Designing a minibinder for a bacterial YdhG-like protein

The target is a bacterial YdhG-like domain-containing protein. Its binding site combines aromatic side chains from helices, strands and loops with several positively charged residues.

Target sequence: MKIEANSPDEYLENVPEERKEPMVKLRSVIKDNLPLGFEETMSYGMIGYVVPHSIYPDGYHCDTSLPLPFMNLASQKNYIAVYHLGIYANNEMHTWFINEFKKRTGKKPDMGKSCIRLKNIETIPYDLIGNLSSKITPQEWIATYENNVKKK

Starting binder, 75 residues: MITIDELKKELEDYFRSKGYPNFSLERNDFPSDPEDFEDIRRNILIDAKTDEEKLSKAIRFLPVARDFQFFEELR

Computed backbone of the complex, before any changes:
């Protein structure tokens, strides 16, 4: 199902009914755990969490009119997707997330690169997603981005 | 219908022709259920009309499109 929205609130109004509660909970745990400085917006047709130009004026090297991306939250046709660029950039954090997900759900997460796919809405580990969201400050993310991308 | 290998090739061919010559997909860039492959193909390659829309949809449905843009120079 395609969701057309200009704000995170509108996006959530348009998700399928069975997904509204999980999506609202995910948005809440991300919002409540994100360090100060990240901004919630719409990006790429998804709820986005970015370092705003007011903090990082250079923006995203691929399109400087866009703020530096960090996380996204989306309702796809058959699963909820949580994107976290920090987990892809950090092997230790990636391993930690896989182990913690497995402890809570009994299964390895369905994930590739920065994308975590949550197909079973009954077993979403909200506390883990919140903890993941808290791991990296905007300043740490900028440093990682500049060290791994701009210093090449 | 469409296999992961067929979808992977179609997406790689498209984005490589559009200025991303090193665009590459891996098996875990896709959801595990083949039912989702047709939805991904339709949203990215059929319903999206412009190259910009196709890239936006690819980023939405495939982490690699944004991760490739972001981390392309990490490799």
């Amino acid at each position: 199902m395609k969701i057309e929205a200009n704000s995170p609130d509108e996006y959530l109004e348009n998700v399928p009914e069975e997904r509204k509660e999980p999506m609202v909970k995910l948005r809440s745990v991300i919002k409540d755990n994100l360090p100060l400085g990240f901004e919630e917006t719409m990006s790429y047709g998804m709820i986005g969490y970015v370092v705003p130009h007011s903090i990082y004026p250079d923006g995203y090297h691929c399109d400087t009119s866009l703020p530096l991306p960090f996380m996204n939250l989306a309702s796809q046709k058959n699963y909820i997707a949580v994107y976290h660029l920090g987990i892809y950039a950090n092997n230790e954090m990636h391993t930690w997330f896989i182990n913690e997900f497995k402890k809570r759900t009994g299964k390895k997460p369905d994930m590739g690169k920065s994308c975590i796919r949550l197909k079973n809405i009954e077993t979403i580990p909200y506390d883990l997603i919140g903890n993941l969201s808290s791991k990296i400050t905007p300043q740490e993310w900028i440093a990682t981005y500049e060290n791994n991308v701009k210093k090449k | 219908m469409i296999t992961i290998d067929e979808l992977k090739k179609e997406l790689e061919d498209y984005f490589r022709s559009k200025g991303y010559p090193n665009f590459s997909l891996e098996r875990n860039d896709f959801p595990s259920d083949p039912e989702d492959f047709e939805d991904i193909r339709r949203n990215i390659l059929i319903d999206a009309k412009t190259d910009e829309e196709k890239l936006s949809k690819a980023i939405r449905f495939l982490p690699v499109a944004r991760d490739f843009q972001f981390f392309e120079e990490l490799r």

Every structure and binding effect described here is computed, not measured. Each candidate is built from and compared with the reference, the best design so far, which is initially the starting binder.

1. Problem: If you try D39W and F61Q, what do you anticipate for binding? Solution: A predicted decline. In the reference, binder Asp39 rests against target Lys77, and binder Phe61 against target Gln76. The candidate has no reliable pose, so its contacts cannot explain the result.

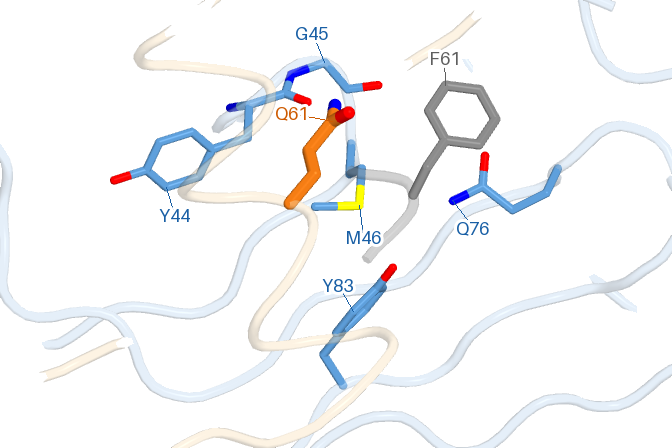
F61Q overlaid on the reference pose, with the old side chain gray, the new one orange, and target residues including Gln76 and Tyr83 blue. These views use one predicted model apiece and draw its polar contacts as dashes; a bond that most other predictions lack is treated as absent in the text.

2. Problem: Briefly, what do P31Y and R66Q do to binding? Solution: They are predicted to impair it. Binder loop residues Pro31 and Arg66 respectively touch target Tyr79 and hydrogen-bond to target Asn72. The candidate's placement is uncertain, though losing proline's rigidity may loosen its loop.

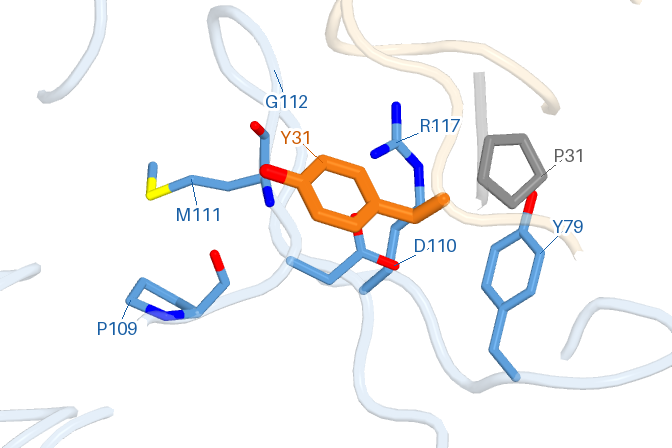
P31Y overlaid on the reference pose, with target Tyr79 and Arg117.

3. Problem: Is binding lost with D33L and D67E? Solution: Yes, modelled binding declines. Binder Asp33 forms a salt bridge with target Lys119, which leucine cannot make. Binder Asp67 hydrogen-bonds to target Ser114, where glutamate may be too long. Without a dependable new pose, both explanations are tentative.

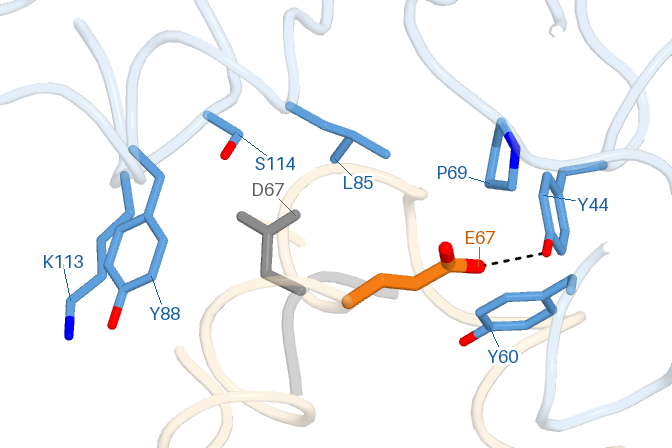
D67E with target Tyr88, Lys113 and Ser114.

4. Problem: N28Y with P63W would impair recognition of the target. True? Solution: True, according to the prediction. Binder Asn28 has a backbone hydrogen bond with target Arg117, and binder Pro63 nestles against target Tyr83 and Cys115. Large rings may crowd these loops, but their placement is unresolved.

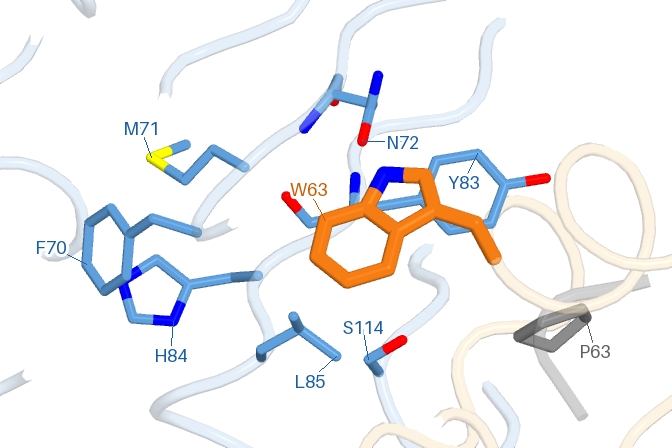
P63W overlaid on the reference pose, with target Tyr83 and Leu85.

5. Problem: A colleague thinks the candidate with S56D and R66N binds more poorly than the reference. Do you agree? Solution: Yes, weaker binding is predicted. Binder Ser56 only grazes target Tyr44, while binder Arg66 hydrogen-bonds to target Asn72. Asparagine, like glutamine earlier, may lack arginine's reach, although no trustworthy pose confirms this.

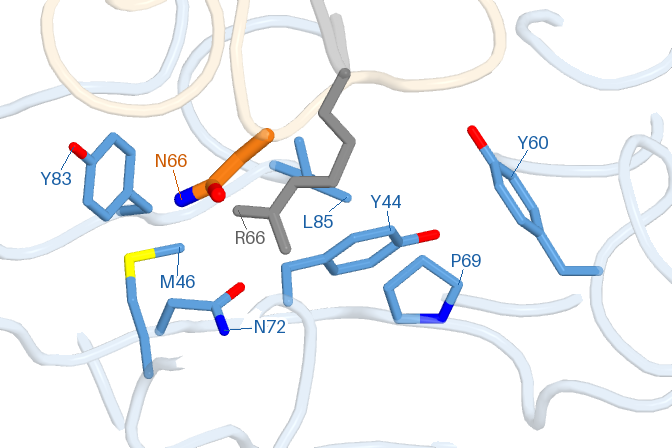
R66N with target Tyr60 and Asn72.

6. Problem: Suppose E26D and N28L are introduced. What happens to binding? Solution: It is expected to weaken. Shortening binder Glu26 could strain its salt bridge with target Lys113, and replacing binder Asn28 could disturb the loop beside target Arg117. The new contacts are uncertain.

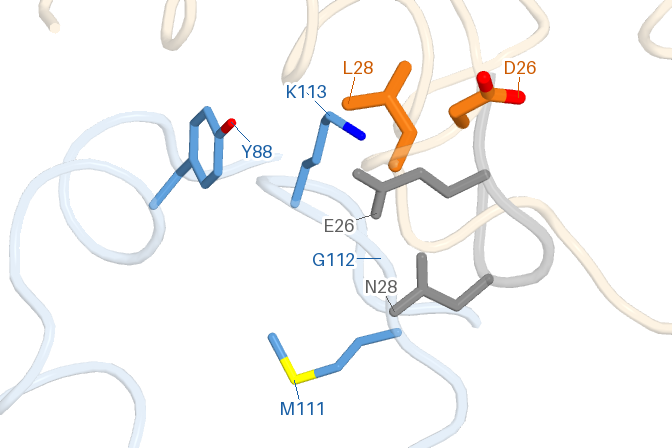
E26D and N28L overlaid on the reference pose, with target Gly112 and Lys113.

7. Problem: What would you anticipate from S56K and Q69N? Solution: A decline in computed binding. Binder Ser56 brushes target Tyr44, and binder Gln69 touches target Cys62 and has a backbone hydrogen bond with target His61. No clear pose emerges, leaving the cause open.

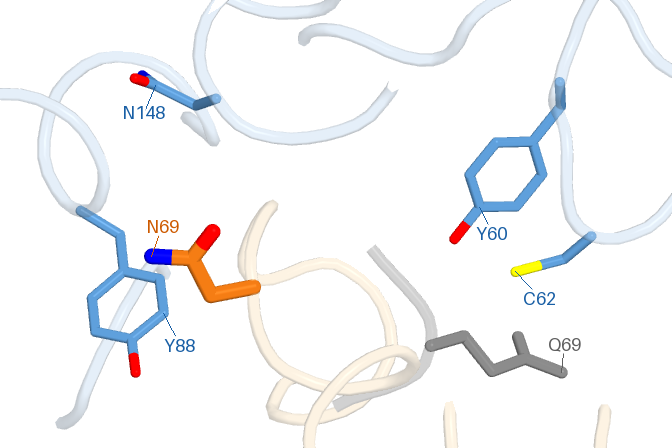
Q69N overlaid on the reference pose, with target Tyr60 and Cys62.

8. Problem: In short, how do I59G and F70S affect binding? Solution: They impair it in the model. Binder Ile59 lies against target Tyr44, and binder Phe70 sits among target Tyr60, Leu85, Trp141 and Tyr145. The candidate cannot be placed reliably, plausibly because both helical positions surrender hydrophobic bulk.

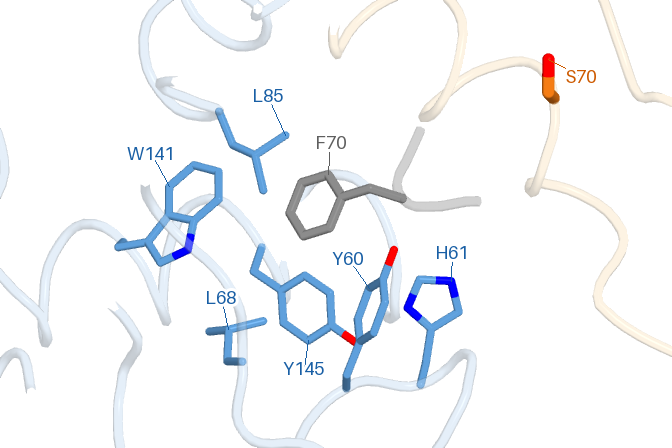
F70S overlaid on the reference pose, with target Tyr60, Leu85, Trp141 and Tyr145.

9. Problem: Is binding lost with F30W and P31W? Solution: Yes, predicted binding falls, and the starting binder remains the reference. Binder Phe30 has a backbone hydrogen bond with target Arg117, and binder Pro31 meets target Tyr79. Adjacent tryptophans may not fit this loop, but the pose is too uncertain to tell.

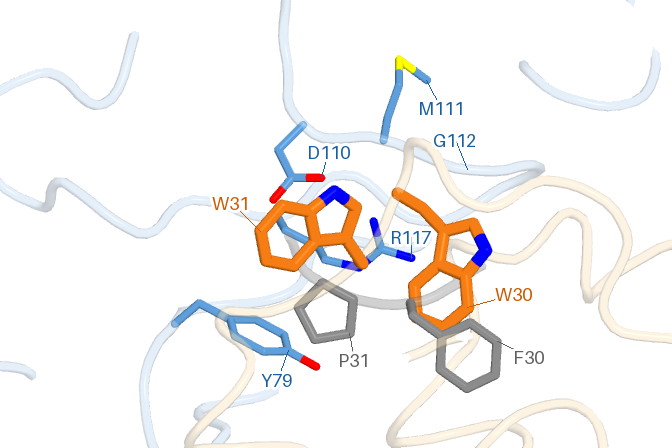
F30W and P31W overlaid on the reference pose, with target Tyr79 and Arg117.

10. Problem: K57E with L62M would impair recognition. True? Solution: Not true; predicted recognition improves greatly, and this becomes the reference. In the binder's third helix, Lys57 sits near the similarly charged target Lys2, whereas Glu57 forms a salt bridge with it. Binder residue 62 only skims target Tyr83 before and after. Elsewhere, binder Ser32 gains a backbone hydrogen bond with target Asp110. Turning repulsion into attraction is a plausible explanation, though this candidate does not separate the edits.

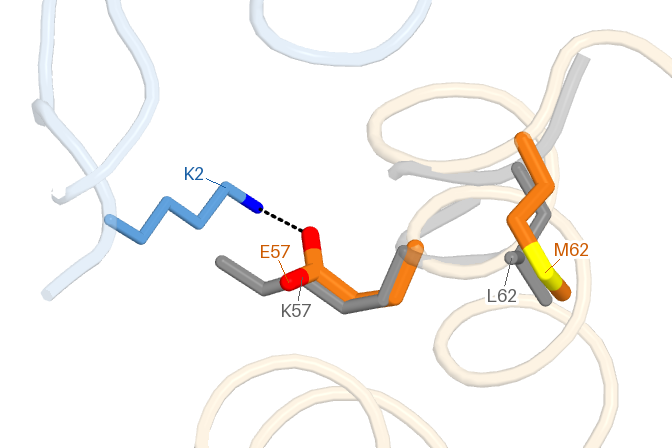
K57E and L62M with target Lys2.

11. Problem: Your colleague expects F30L with R60M to bind more poorly than the reference. Is that so? Solution: Yes, the prediction agrees. At binder position 60, methionine keeps contact with target Lys2, Met46 and Tyr83 but loses arginine's hydrogen bonds to target Gln76. Binder Leu30 lacks the backbone hydrogen bond that Phe30 has with target Arg117, and binder Ser32 releases target Asp110. Either edit could be responsible.

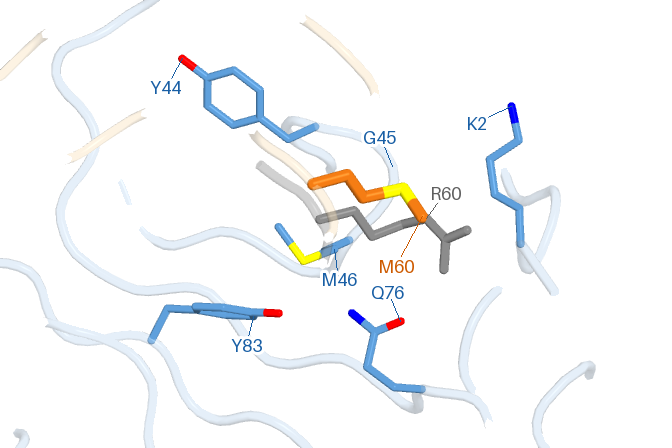
R60M with target Lys2, Met46, Gln76 and Tyr83.

12. Problem: Suppose the binder receives R60M and F71I. What happens? Solution: Modelled binding weakens sharply. Binder Met60 trades arginine's network, including target Gln76 and Tyr83, for packing against target Tyr44. In the fourth helix, binder Phe71 contacts target Tyr88, Ala89 and Asn148, whereas its isoleucine replacement meets target Cys62. These different partners suggest that the binder shifts on the site.

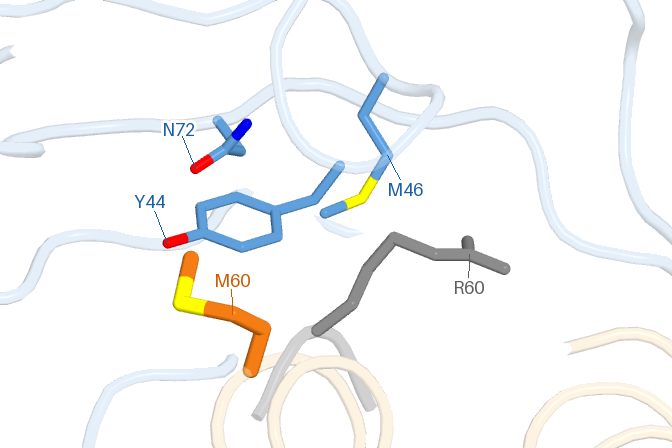
R60M with target Tyr44, Met46 and Asn72, the reference overlaid on the candidate's pose.

13. Problem: If you try M62L and E73K, what outcome do you expect? Solution: A predicted improvement, making this the reference. Binder Glu73, in the fourth helix, has no lasting contact, but lysine there hydrogen-bonds to the backbone of target Val149 and lies against target Lys152. Binder Phe70, Leu74 and Arg75 also gain contacts, suggesting a better-seated helix. Binder position 62 returns to leucine, still grazing target Tyr83, so the earlier gain does not appear to need methionine.

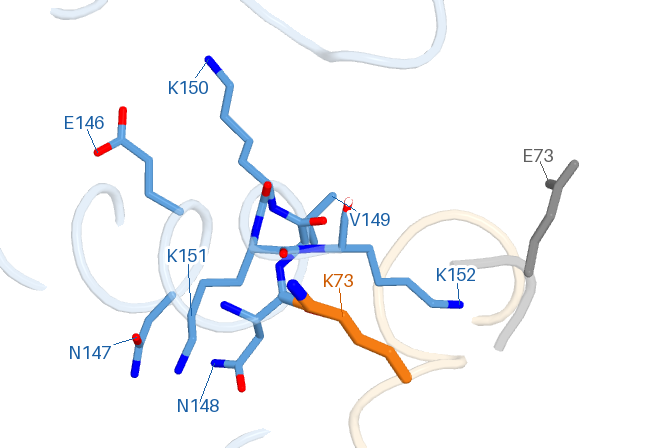
E73K with target Val149 and Lys152, the previous reference overlaid on the candidate's pose.

14. Problem: Briefly, what do F61L and L62A mean for binding? Solution: A large predicted loss. Binder Phe61 presses against target Gln76 and has a backbone hydrogen bond with target Tyr83, while leucine merely brushes them. Binder Ala62 loses even its predecessor's light contact, and the salt bridge from binder Glu26 to target Lys113 disappears. The smaller side chains may leave this stretch poorly supported.

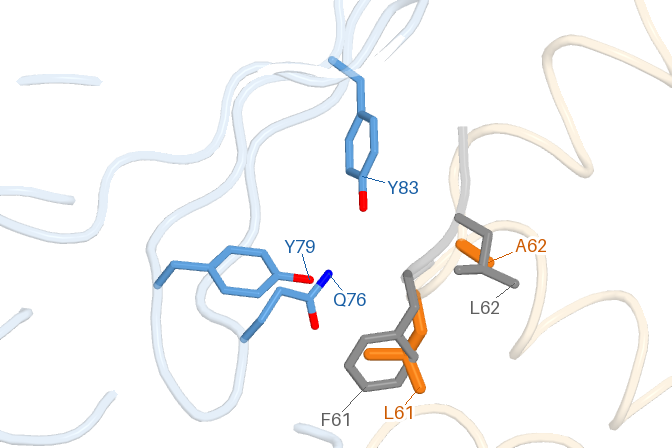
F61L and L62A with target Gln76, Tyr79 and Tyr83.

15. Problem: Is binding lost with F61Y and A65D? Solution: No, a gain is predicted, and both edits enter the reference. Binder Tyr61 keeps phenylalanine's contacts and adds a hydrogen bond to the backbone of target Met1, presumably through its hydroxyl. In the following loop, binder Ala65 has no stable partner, whereas aspartate hydrogen-bonds to target Tyr60. Either addition may help outweigh some packing lost elsewhere.

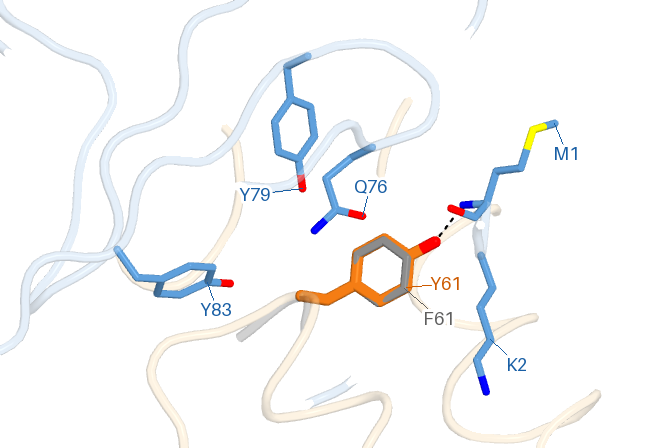
F61Y with target Met1, Gln76 and Tyr83.

16. Problem: D29R with R60K would impair recognition. True? Solution: True; computed recognition is far poorer. Binder Asp29 pairs with target Lys113, which arginine would probably repel. Binder Arg60 hydrogen-bonds with target Met1, Gln76 and Tyr83, a network that lysine may not reproduce despite its matching charge. No credible pose is available to check either idea.

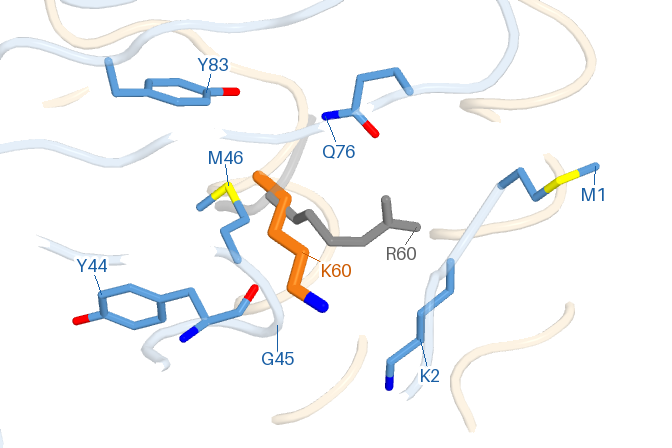
R60K overlaid on the reference pose, with target Met1, Met46, Gln76 and Tyr83.

The best design overall is candidate 15, carrying K57E, F61Y, A65D and E73K. Its interface is modelled with confidence, and its predicted binding is far better than the starting binder's.

Final sequence: MITIDELKKELEDYFRSKGYPNFSLERNDFPSDPEDFEDIRRNILIDAKTDEEKLSEAIRYLPVDRDFQFFEKLR

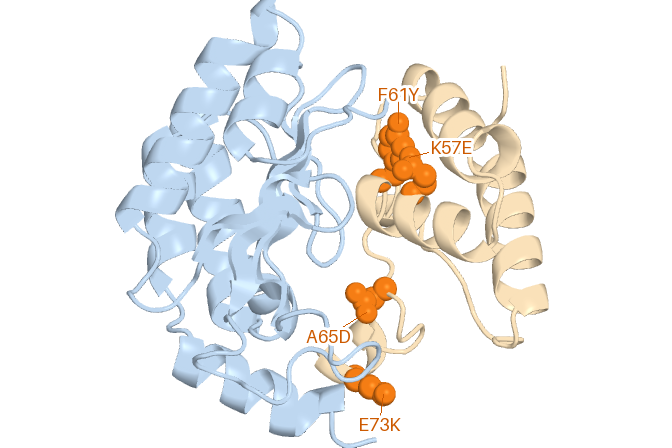
The final complex, with the target pale blue, the binder pale orange, and side chains that differ from the start as orange spheres.

The predictions favor acidic binder residues facing the target's lysines: Glu57 for target Lys2, Glu26 and Asp29 for target Lys113, and Asp33, Glu35 and Asp36 for target Lys119. Near target Gln76 and Tyr83, they favor arginine at binder position 60 and an aromatic ring at 61, with tyrosine offering an extra hydrogen bond. Binder Phe70, Phe71 and Leu74 supply hydrophobic bulk for the patch around target Leu85, Tyr88 and Tyr145. Hydrogen-bonding side chains at binder positions 65 and 73 accompany gains, although Lys73 retains only packing in the final model.

The predictions disfavor positive charge facing target Lys2 from binder position 57 or target Lys113 from position 29, bulky rings in place of binder Pro31 or Pro63, and smaller side chains at binder positions 60, 61, 66, 70 and 71. Because the edits come in pairs, these preferences for individual positions remain inferences.